Designing a nanobody against UPF0235 protein VR73_04485

Our target is UPF0235 protein VR73_04485, from Gammaproteobacteria, and the sequence may cover just one domain of it. The site is a face of beta strands carrying L21, T76, V78 and L89. Around it lie the polar residues D16, R17, N19, R79 and D91, and a helical stretch with S73 and R74.

Target sequence: MYRASDTQTVSFVATDRGNLLLHCHIQPKASRDAIVGIHDGRLKVQVASPPLDGKANEQLIRFLAKTLGVAKSRVTLVRGHSSRFKTLLIDGLDRLPDDFPCQP

Starting nanobody: QVQLQESGGGLVQPGGSLRLSCAASGFTISSASNRWYRQAPGEEREFVAFISSGGGSTNYADSVKGRFTISRDNGKNTLYLQMNSLKPEDTAVYFCVAGEKRGSDSWGQGTQVTVSS

A model of the two together, with the target as the first chain:
Amino acid sequence: MYRASDTQTVSFVATDRGNLLLHCHIQPKASRDAIVGIHDGRLKVQVASPPLDGKANEQLIRFLAKTLGVAKSRVTLVRGHSSRFKTLLIDGLDRLPDDFPCQP
Amino acid sequence: QVQLQESGGGLVQPGGSLRLSCAASGFTISSASNRWYRQAPGEEREFVAFISSGGGSTNYADSVKGRFTISRDNGKNTLYLQMNSLKPEDTAVYFCVAGEKRGSDSWGQGTQVTVSS
Repeated sequence: MYRASDTQTVSFVATDRGNLLLHCHIQPKASRDAIVGIHDGRLKVQVASPPLDGKANEQLIRFLAKTLGVAKSRVTLVRGHSSRFKTLLIDGLDRLPDDFPCQP
Repeated sequence: QVQLQESGGGLVQPGGSLRLSCAASGFTISSASNRWYRQAPGEEREFVAFISSGGGSTNYADSVKGRFTISRDNGKNTLYLQMNSLKPEDTAVYFCVAGEKRGSDSWGQGTQVTVSS
């Protein structure tokens, strides 16, 4: 009775009991902060920050909060602190805004 | 005045347990999400645990999942971190963080946890 398909796609966004999780691939040292597409189930995000220490993470959090229209305190980096593959939790958001640059 | 006061840190042997407390004053701790971070000497600050404003959702760093539990007592306006099966790698200053409705974060001063034989 196995019915799962190995072609089932994984979205860059998931829900977690009234919160969103965004699965991102971060490209630092860009000229601007920007969402630039989806690749391998991750939202590709450029940040205009050197790839030094935690400043890129802070810039990412500020950028995503602004893009989502939520207070910065509602955005938490929960996985990938030292990795280009990061997961951010958005407290109290149940879906992406209609004007979000990429939709799943 | 918004303030967060951590307590409960100390010296503990590997395999031991500690419970950290973070008492909030000047605001309601459950009005936004709450988090614990830690910072070892010479390292960047690292996410440890998250609890949603409603308390229905928690999330943990992979390095602590299964060993640490975040919780909150809204009646005492206090955030907790129960730390079990402590390892030397858990040695750090631990910070509690609370969001505010205005969108800025409030940070505690930190409490030292040292895991050493």

We number each chain sequentially, without an antibody numbering scheme. Every structure here is a model, and every verdict comes from a computed interface score, with no affinity measured.

At the start, the binder's framework F47 lies against target T76 and V78, while F50 in CDR2 rests on target L89 and D91. Binder D62 forms a salt bridge with target R79, and CDR3 reaches target S73. We compare each mutant with the best design so far, which we call the template. Mutations are always in the binder.

Mutant 1. We change R to K at position 35, G to N at position 54 and G to D at position 103, and predicted binding is improved. In CDR1, K35 leans on target T76 as the arginine did. Position 54 in CDR2 has no steady partner before or after, and position 103 in CDR3 still only grazes the target. Binder G56 even loses its backbone hydrogen bond to target R17. These contacts do not explain the gain, but all three mutations go forward in the new template.

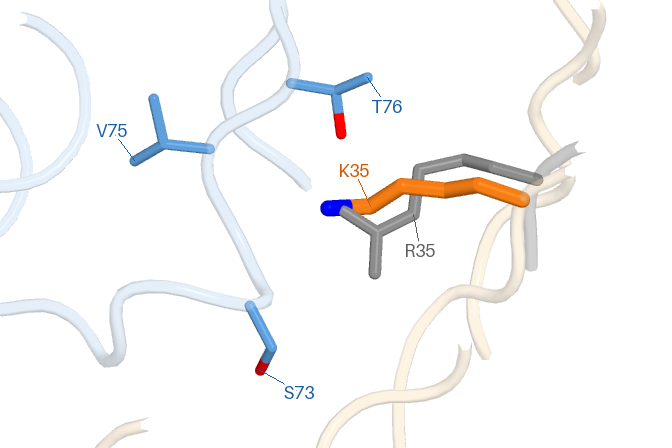
R to K at position 35 beside target S73, V75 and T76, with the old side chain gray, the new one orange and target residues blue. In every panel, a dashed line is a polar contact in that particular model; a bond that most other predictions lack is treated as absent in the text.

Mutant 2. Within CDR2, we try F to K at position 50, S to H at position 52 and S to Q at position 57. The combination is predicted to be severely damaging, and no reliable complex emerges. In the template, F50 covers target L89 and D91, S52 brushes D91, and S57 hydrogen-bonds to target N19. A charge beside leucine may be costly, as may larger side chains in place of the serines, but we cannot separate these effects. We keep the template.

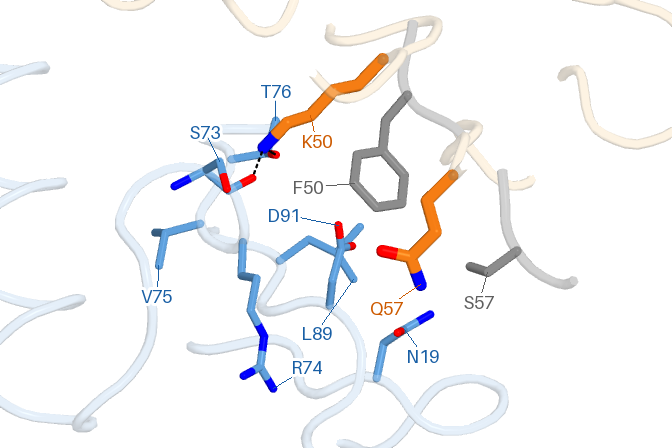
F to K at position 50 and S to Q at position 57, with target N19, T76, L89 and D91.

Mutant 3. Next come S to R at position 33, K to Q at position 35 and G to D at position 56. This set is expected to reduce affinity sharply, and we drop it. The template's CDR1 sets S33 against target D91 and K35 against target T76, while G56 in CDR2 skims target R17. On paper, the new charges complement D91 and R17, yet the model cannot place the binder with confidence. Perhaps there is no room for them.

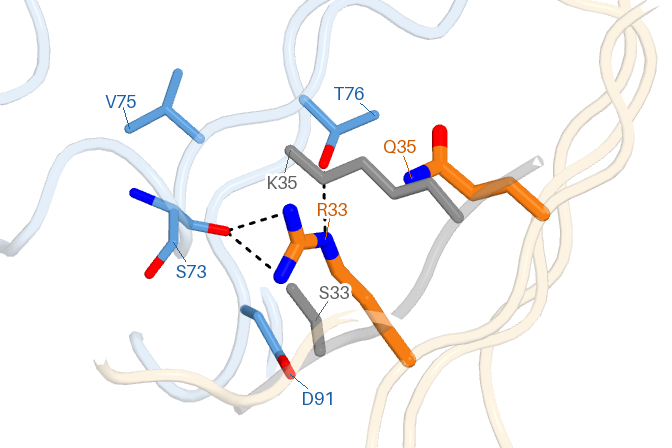
S to R at position 33 and K to Q at position 35, near target S73, T76 and D91.

Mutant 4. With S to Q at position 57, T to D at position 58 and G to S at position 99, predicted binding is greatly reduced. In the template's CDR2, S57 bonds to target N19 and the backbone of T58 to target R17. G99 in CDR3 lightly touches target S73. We have no dependable new structure to inspect, though Q57 is shared with mutant 2, which makes it a suspect. The template stays.

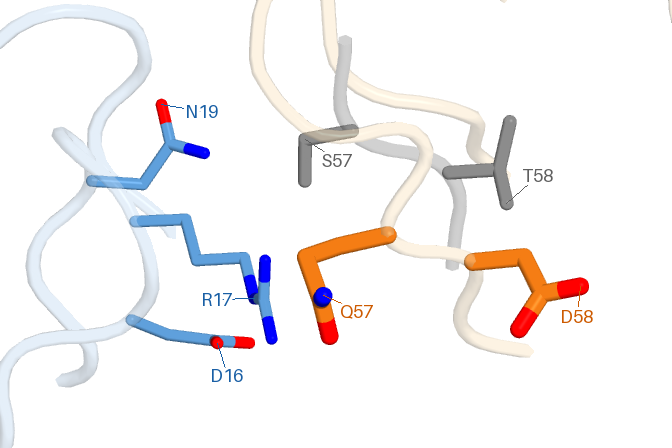
S to Q at position 57 and T to D at position 58, alongside target D16, R17 and N19.

Mutant 5. This one combines K to N at position 35, S to W at position 52 and S to R at position 57, and it is far inferior by the score. Its placement is too uncertain to read contacts from. It shortens the lysine that meets target T76 and puts very large side chains where serines approach target D91 and N19. Crowding around CDR2 is a plausible cause, and we retain none of these mutations.

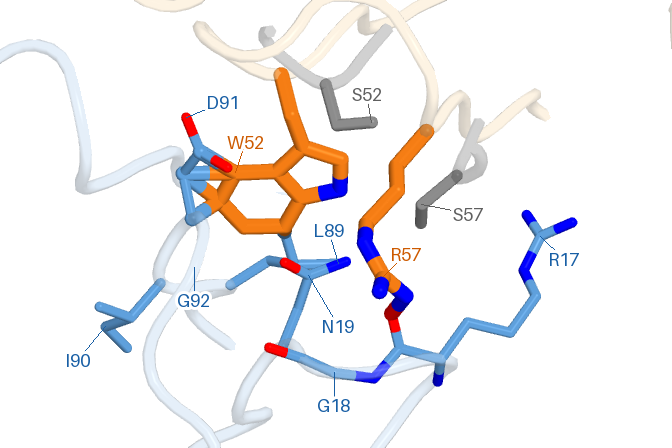
S to W at position 52 and S to R at position 57, with target R17, N19, L89 and D91.

Mutant 6. We make a single mutation, F to V at position 50, and it is expected to enhance affinity greatly. The phenylalanine lay against target L89 and D91, whereas valine nestles against L89 and T76. Look at its CDR2 neighbors: S52 now hydrogen-bonds to target N19, replacing the bond from S57, and S53 bonds to D91 through both backbone and side chain. Framework E44 also loses its close approach to the like-charged target D53. We infer that the smaller hydrophobic group lets CDR2 settle in and leaves the aspartate to polar partners. This becomes our template.

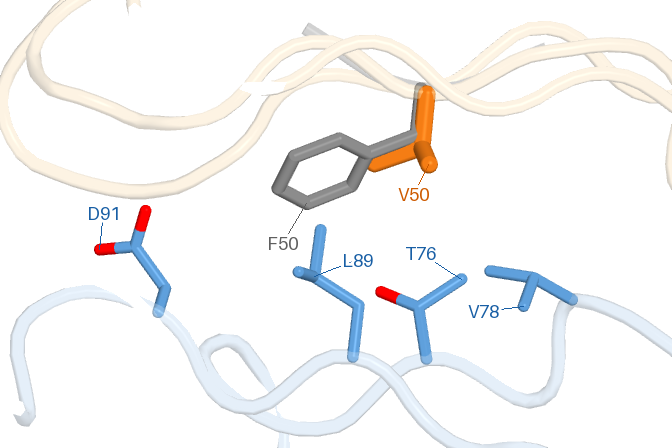
F to V at position 50, among target T76, V78, L89 and D91.

Mutant 7. Here we have K to T at position 35, S to T at position 52 and D to N at position 105. Predicted binding is reduced. In the current template, K35 lies along target T76 and hydrogen-bonds to the backbone of target S73. Threonine loses that bond and scarcely reaches T76. T52 keeps the bond to target N19 and adds contact with N19 and L89, but in CDR3 both N105 and E100 let go of S73. The looser hold around S73 probably outweighs the added contact, and we stay with mutant 6.

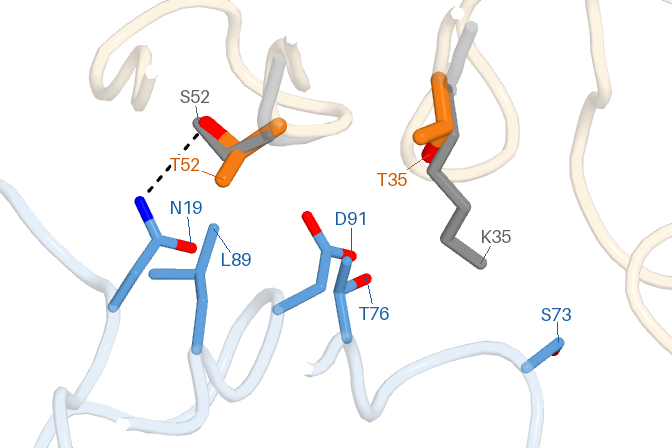
S to T at position 52 and K to T at position 35, with target N19, S73, T76 and L89.

Mutant 8. The mutations A to R at position 32, S to E at position 53 and N to F at position 59 are together predicted to be damaging. In CDR1, R32 gains a hydrogen bond to target S73 and rests against target R74. In CDR2, F59 extends the asparagine's contact with target V78 to L21 and L89. However, E53 trades the serine's side-chain bond to target D91 for a like charge beside it, and binder V50 loses L89. Repulsion may cancel the wider hydrophobic contact, although no mutation is tested alone. We discard the set.

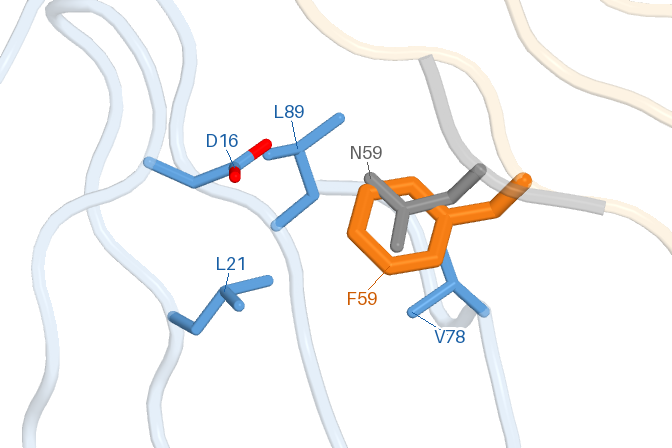
N to F at position 59, near target D16, L21, V78 and L89.

Mutant 9. Changing E to R at position 100, in CDR3, leaves predicted binding about unchanged. Both residues hydrogen-bond to target S73 through their backbone, which probably explains why reversing the charge matters so little. We keep the template.

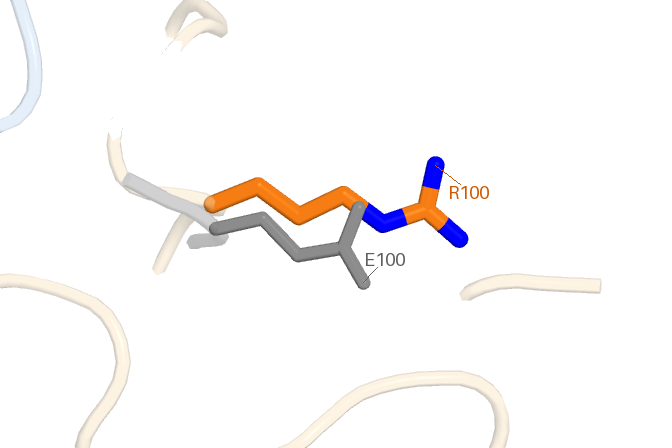
E to R at position 100, with no target residue near enough to be drawn.

Mutant 10. We now combine S to N at position 33, R to V at position 102 and D to Q at position 103, and the trio is predicted to be tolerated. N33 stays against target D91 and hydrogen-bonds to target T76, where serine bonded to the backbone of target S73. In CDR3, position 102 still just brushes target A71, and position 103 keeps its backbone bond to S73. This looks like an even exchange, and the template stands.

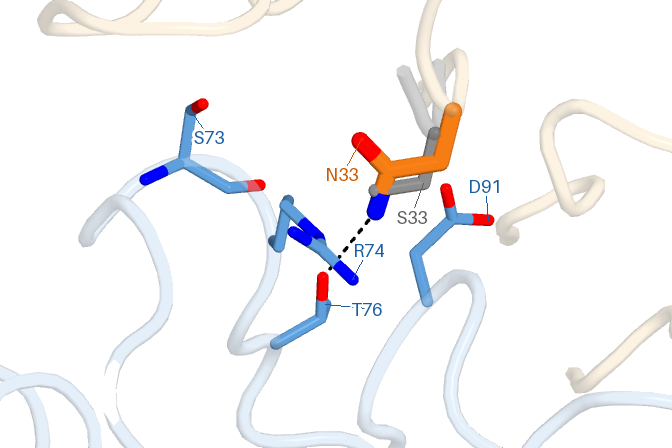
S to N at position 33, with target S73, R74, T76 and D91.

Mutant 11. Three CDR3 mutations, E to R at position 100, K to S at position 101 and D to G at position 103, leave the score essentially level. Positions 100 and 103 keep their backbone bonds to target S73, and position 101 remains at the fringe, by target A71 and R74. These side chains appear to contribute little, and mutant 6 remains the template.

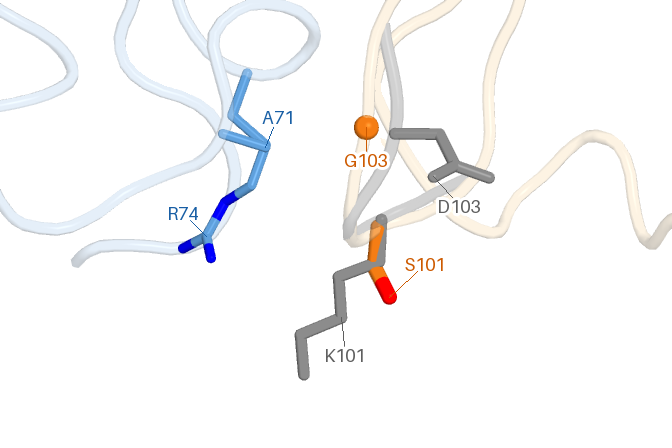
D to G at position 103 and K to S at position 101, near target A71 and R74.

Mutant 12. Taken together, A to N at position 32, E to R at position 100 and D to N at position 105 are predicted to be advantageous. Alanine hardly reached the target, but N32 hydrogen-bonds to target S73 and R74 and lies against R74. The backbone of binder S31 also bonds to R74, and binder S57 gains bonds to target N19 and the D16 backbone. R100 loses the backbone bond to S73, while N105 stays against that residue. The amide at position 32 is the likeliest contributor, though it is not isolated. All three mutations enter the template.

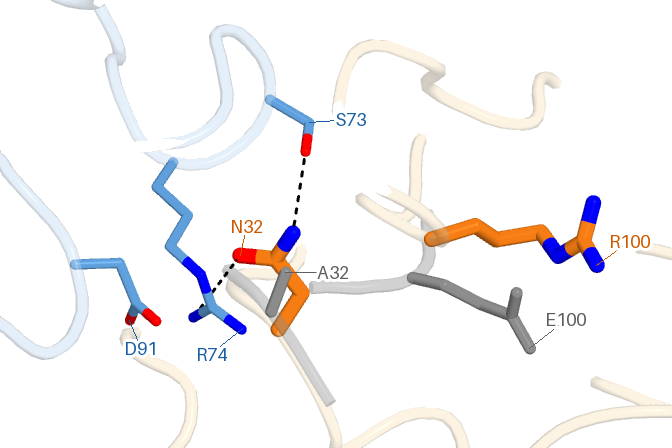
A to N at position 32 and E to R at position 100, with target S73, R74 and D91.

Mutant 13. We try N to Q at position 32, K to R at position 35 and R to K at position 102, and the result is inferior by the score. Q32 keeps the hydrogen bond to target S73 but loses the one to R74. Binder S31 also loses its bond to R74, and S57 those to target N19 and the D16 backbone. R35 preserves the lysine's contacts, and K102 drifts off target A71. The longer amide may fit less well, so even conservative mutations can carry a cost. The template holds.

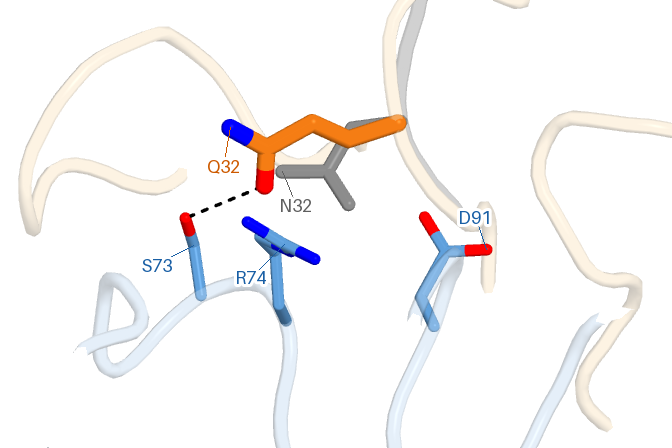
N to Q at position 32, next to target S73, R74 and D91.

Mutant 14. With V to F at position 50, N to R at position 54 and N to D at position 105, we expect a large drop in affinity. The ring returns to target L89 and D91, giving up T76. In the template, N54 hydrogen-bonds to target N19 and the R17 backbone, but R54 finds no steady partner. D105 only grazes target S73, and binder S31 and N32 lose their bonds to the helix. This agrees with mutant 6 on valine, although losing N54 may matter too. We keep mutant 12.

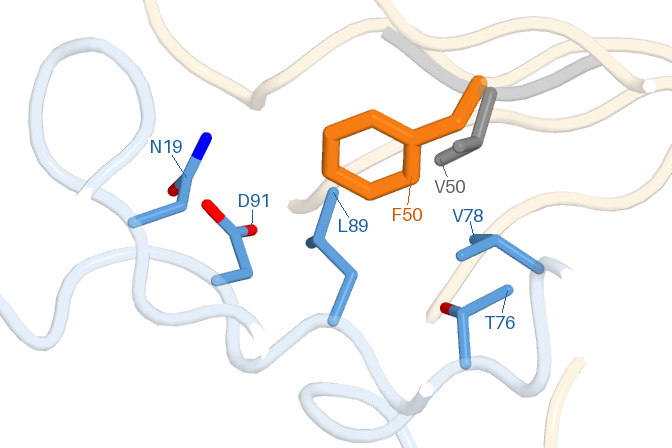
V to F at position 50, with target T76, V78, L89 and D91.

Mutant 15. A lone mutation, S to E at position 57, is predicted to be severely damaging and leaves no trustworthy complex. The serine hydrogen-bonds to target N19 and to both the side chain and backbone of D16. Glutamate may repel D16, but glutamine and arginine here also appear in mutants that fare very poorly. A need for a short side chain would fit all three, and serine stays.

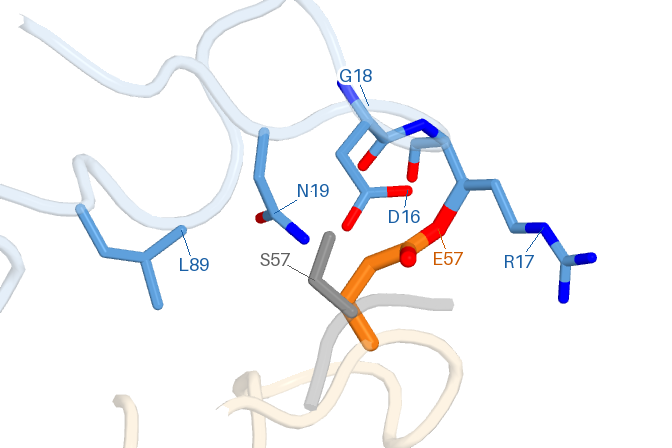
S to E at position 57, with target D16, R17, N19 and L89.

Mutant 16. For D to K at position 103, predicted binding is effectively unchanged. The aspartate skims target A71 and S73, while lysine bonds to S73 through its backbone. Binder K101 comes to rest on target R74 as S31 and N32 lose their hold on it. The contacts around this helix seem able to trade off, and the template is retained.

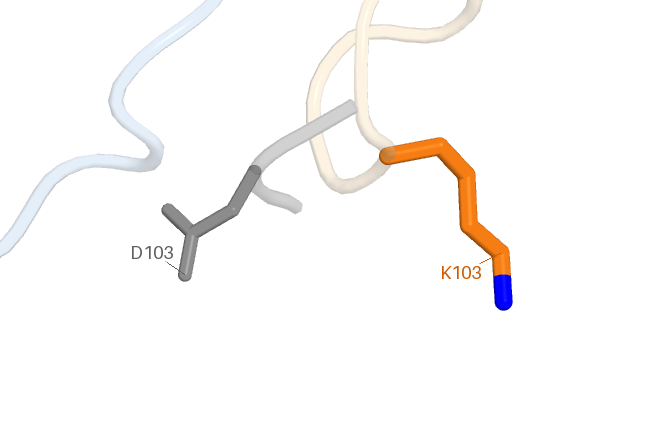
D to K at position 103, with the old binder laid onto the new pose and no target residue close enough to draw.

Our best design is therefore mutant 12, which carries the mutations of mutants 1, 6 and 12. Its predicted binding is far better than that of the starting nanobody, and its interface is modelled with confidence.

Final nanobody: QVQLQESGGGLVQPGGSLRLSCAASGFTISSNSNKWYRQAPGEEREFVAVISSNGGSTNYADSVKGRFTISRDNGKNTLYLQMNSLKPEDTAVYFCVAGRKRDSNSWGQGTQVTVSS

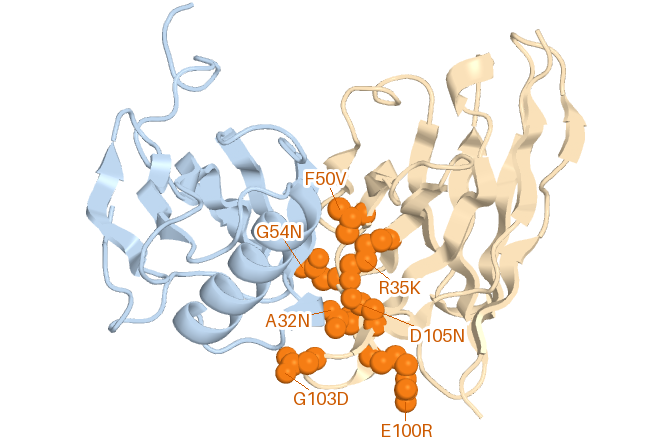
The final complex, with the target pale blue, the binder pale orange and the side chains that differ from the start as orange spheres.

So what does this target want? The predictions favor a compact hydrophobic center, with valine at binder position 50 against target T76 and L89, next to F47 on T76 and V78. Around it they favor short polar side chains: S52, N54 and S57 for the target's D16 to N19 stretch, and S53 for D91. On the helix side, they favor N32 for target S73 and R74, and K35 with the length to reach the S73 backbone. Binder D62 keeps its salt bridge to target R79, and positions 100 to 103 appear permissive.

The predictions argue most directly against phenylalanine at position 50 and glutamate at position 57, each tested by a single mutation. More tentatively, they suggest avoiding other long side chains at 57, bulky ones at 52, short ones at 35, and an acid facing target D91.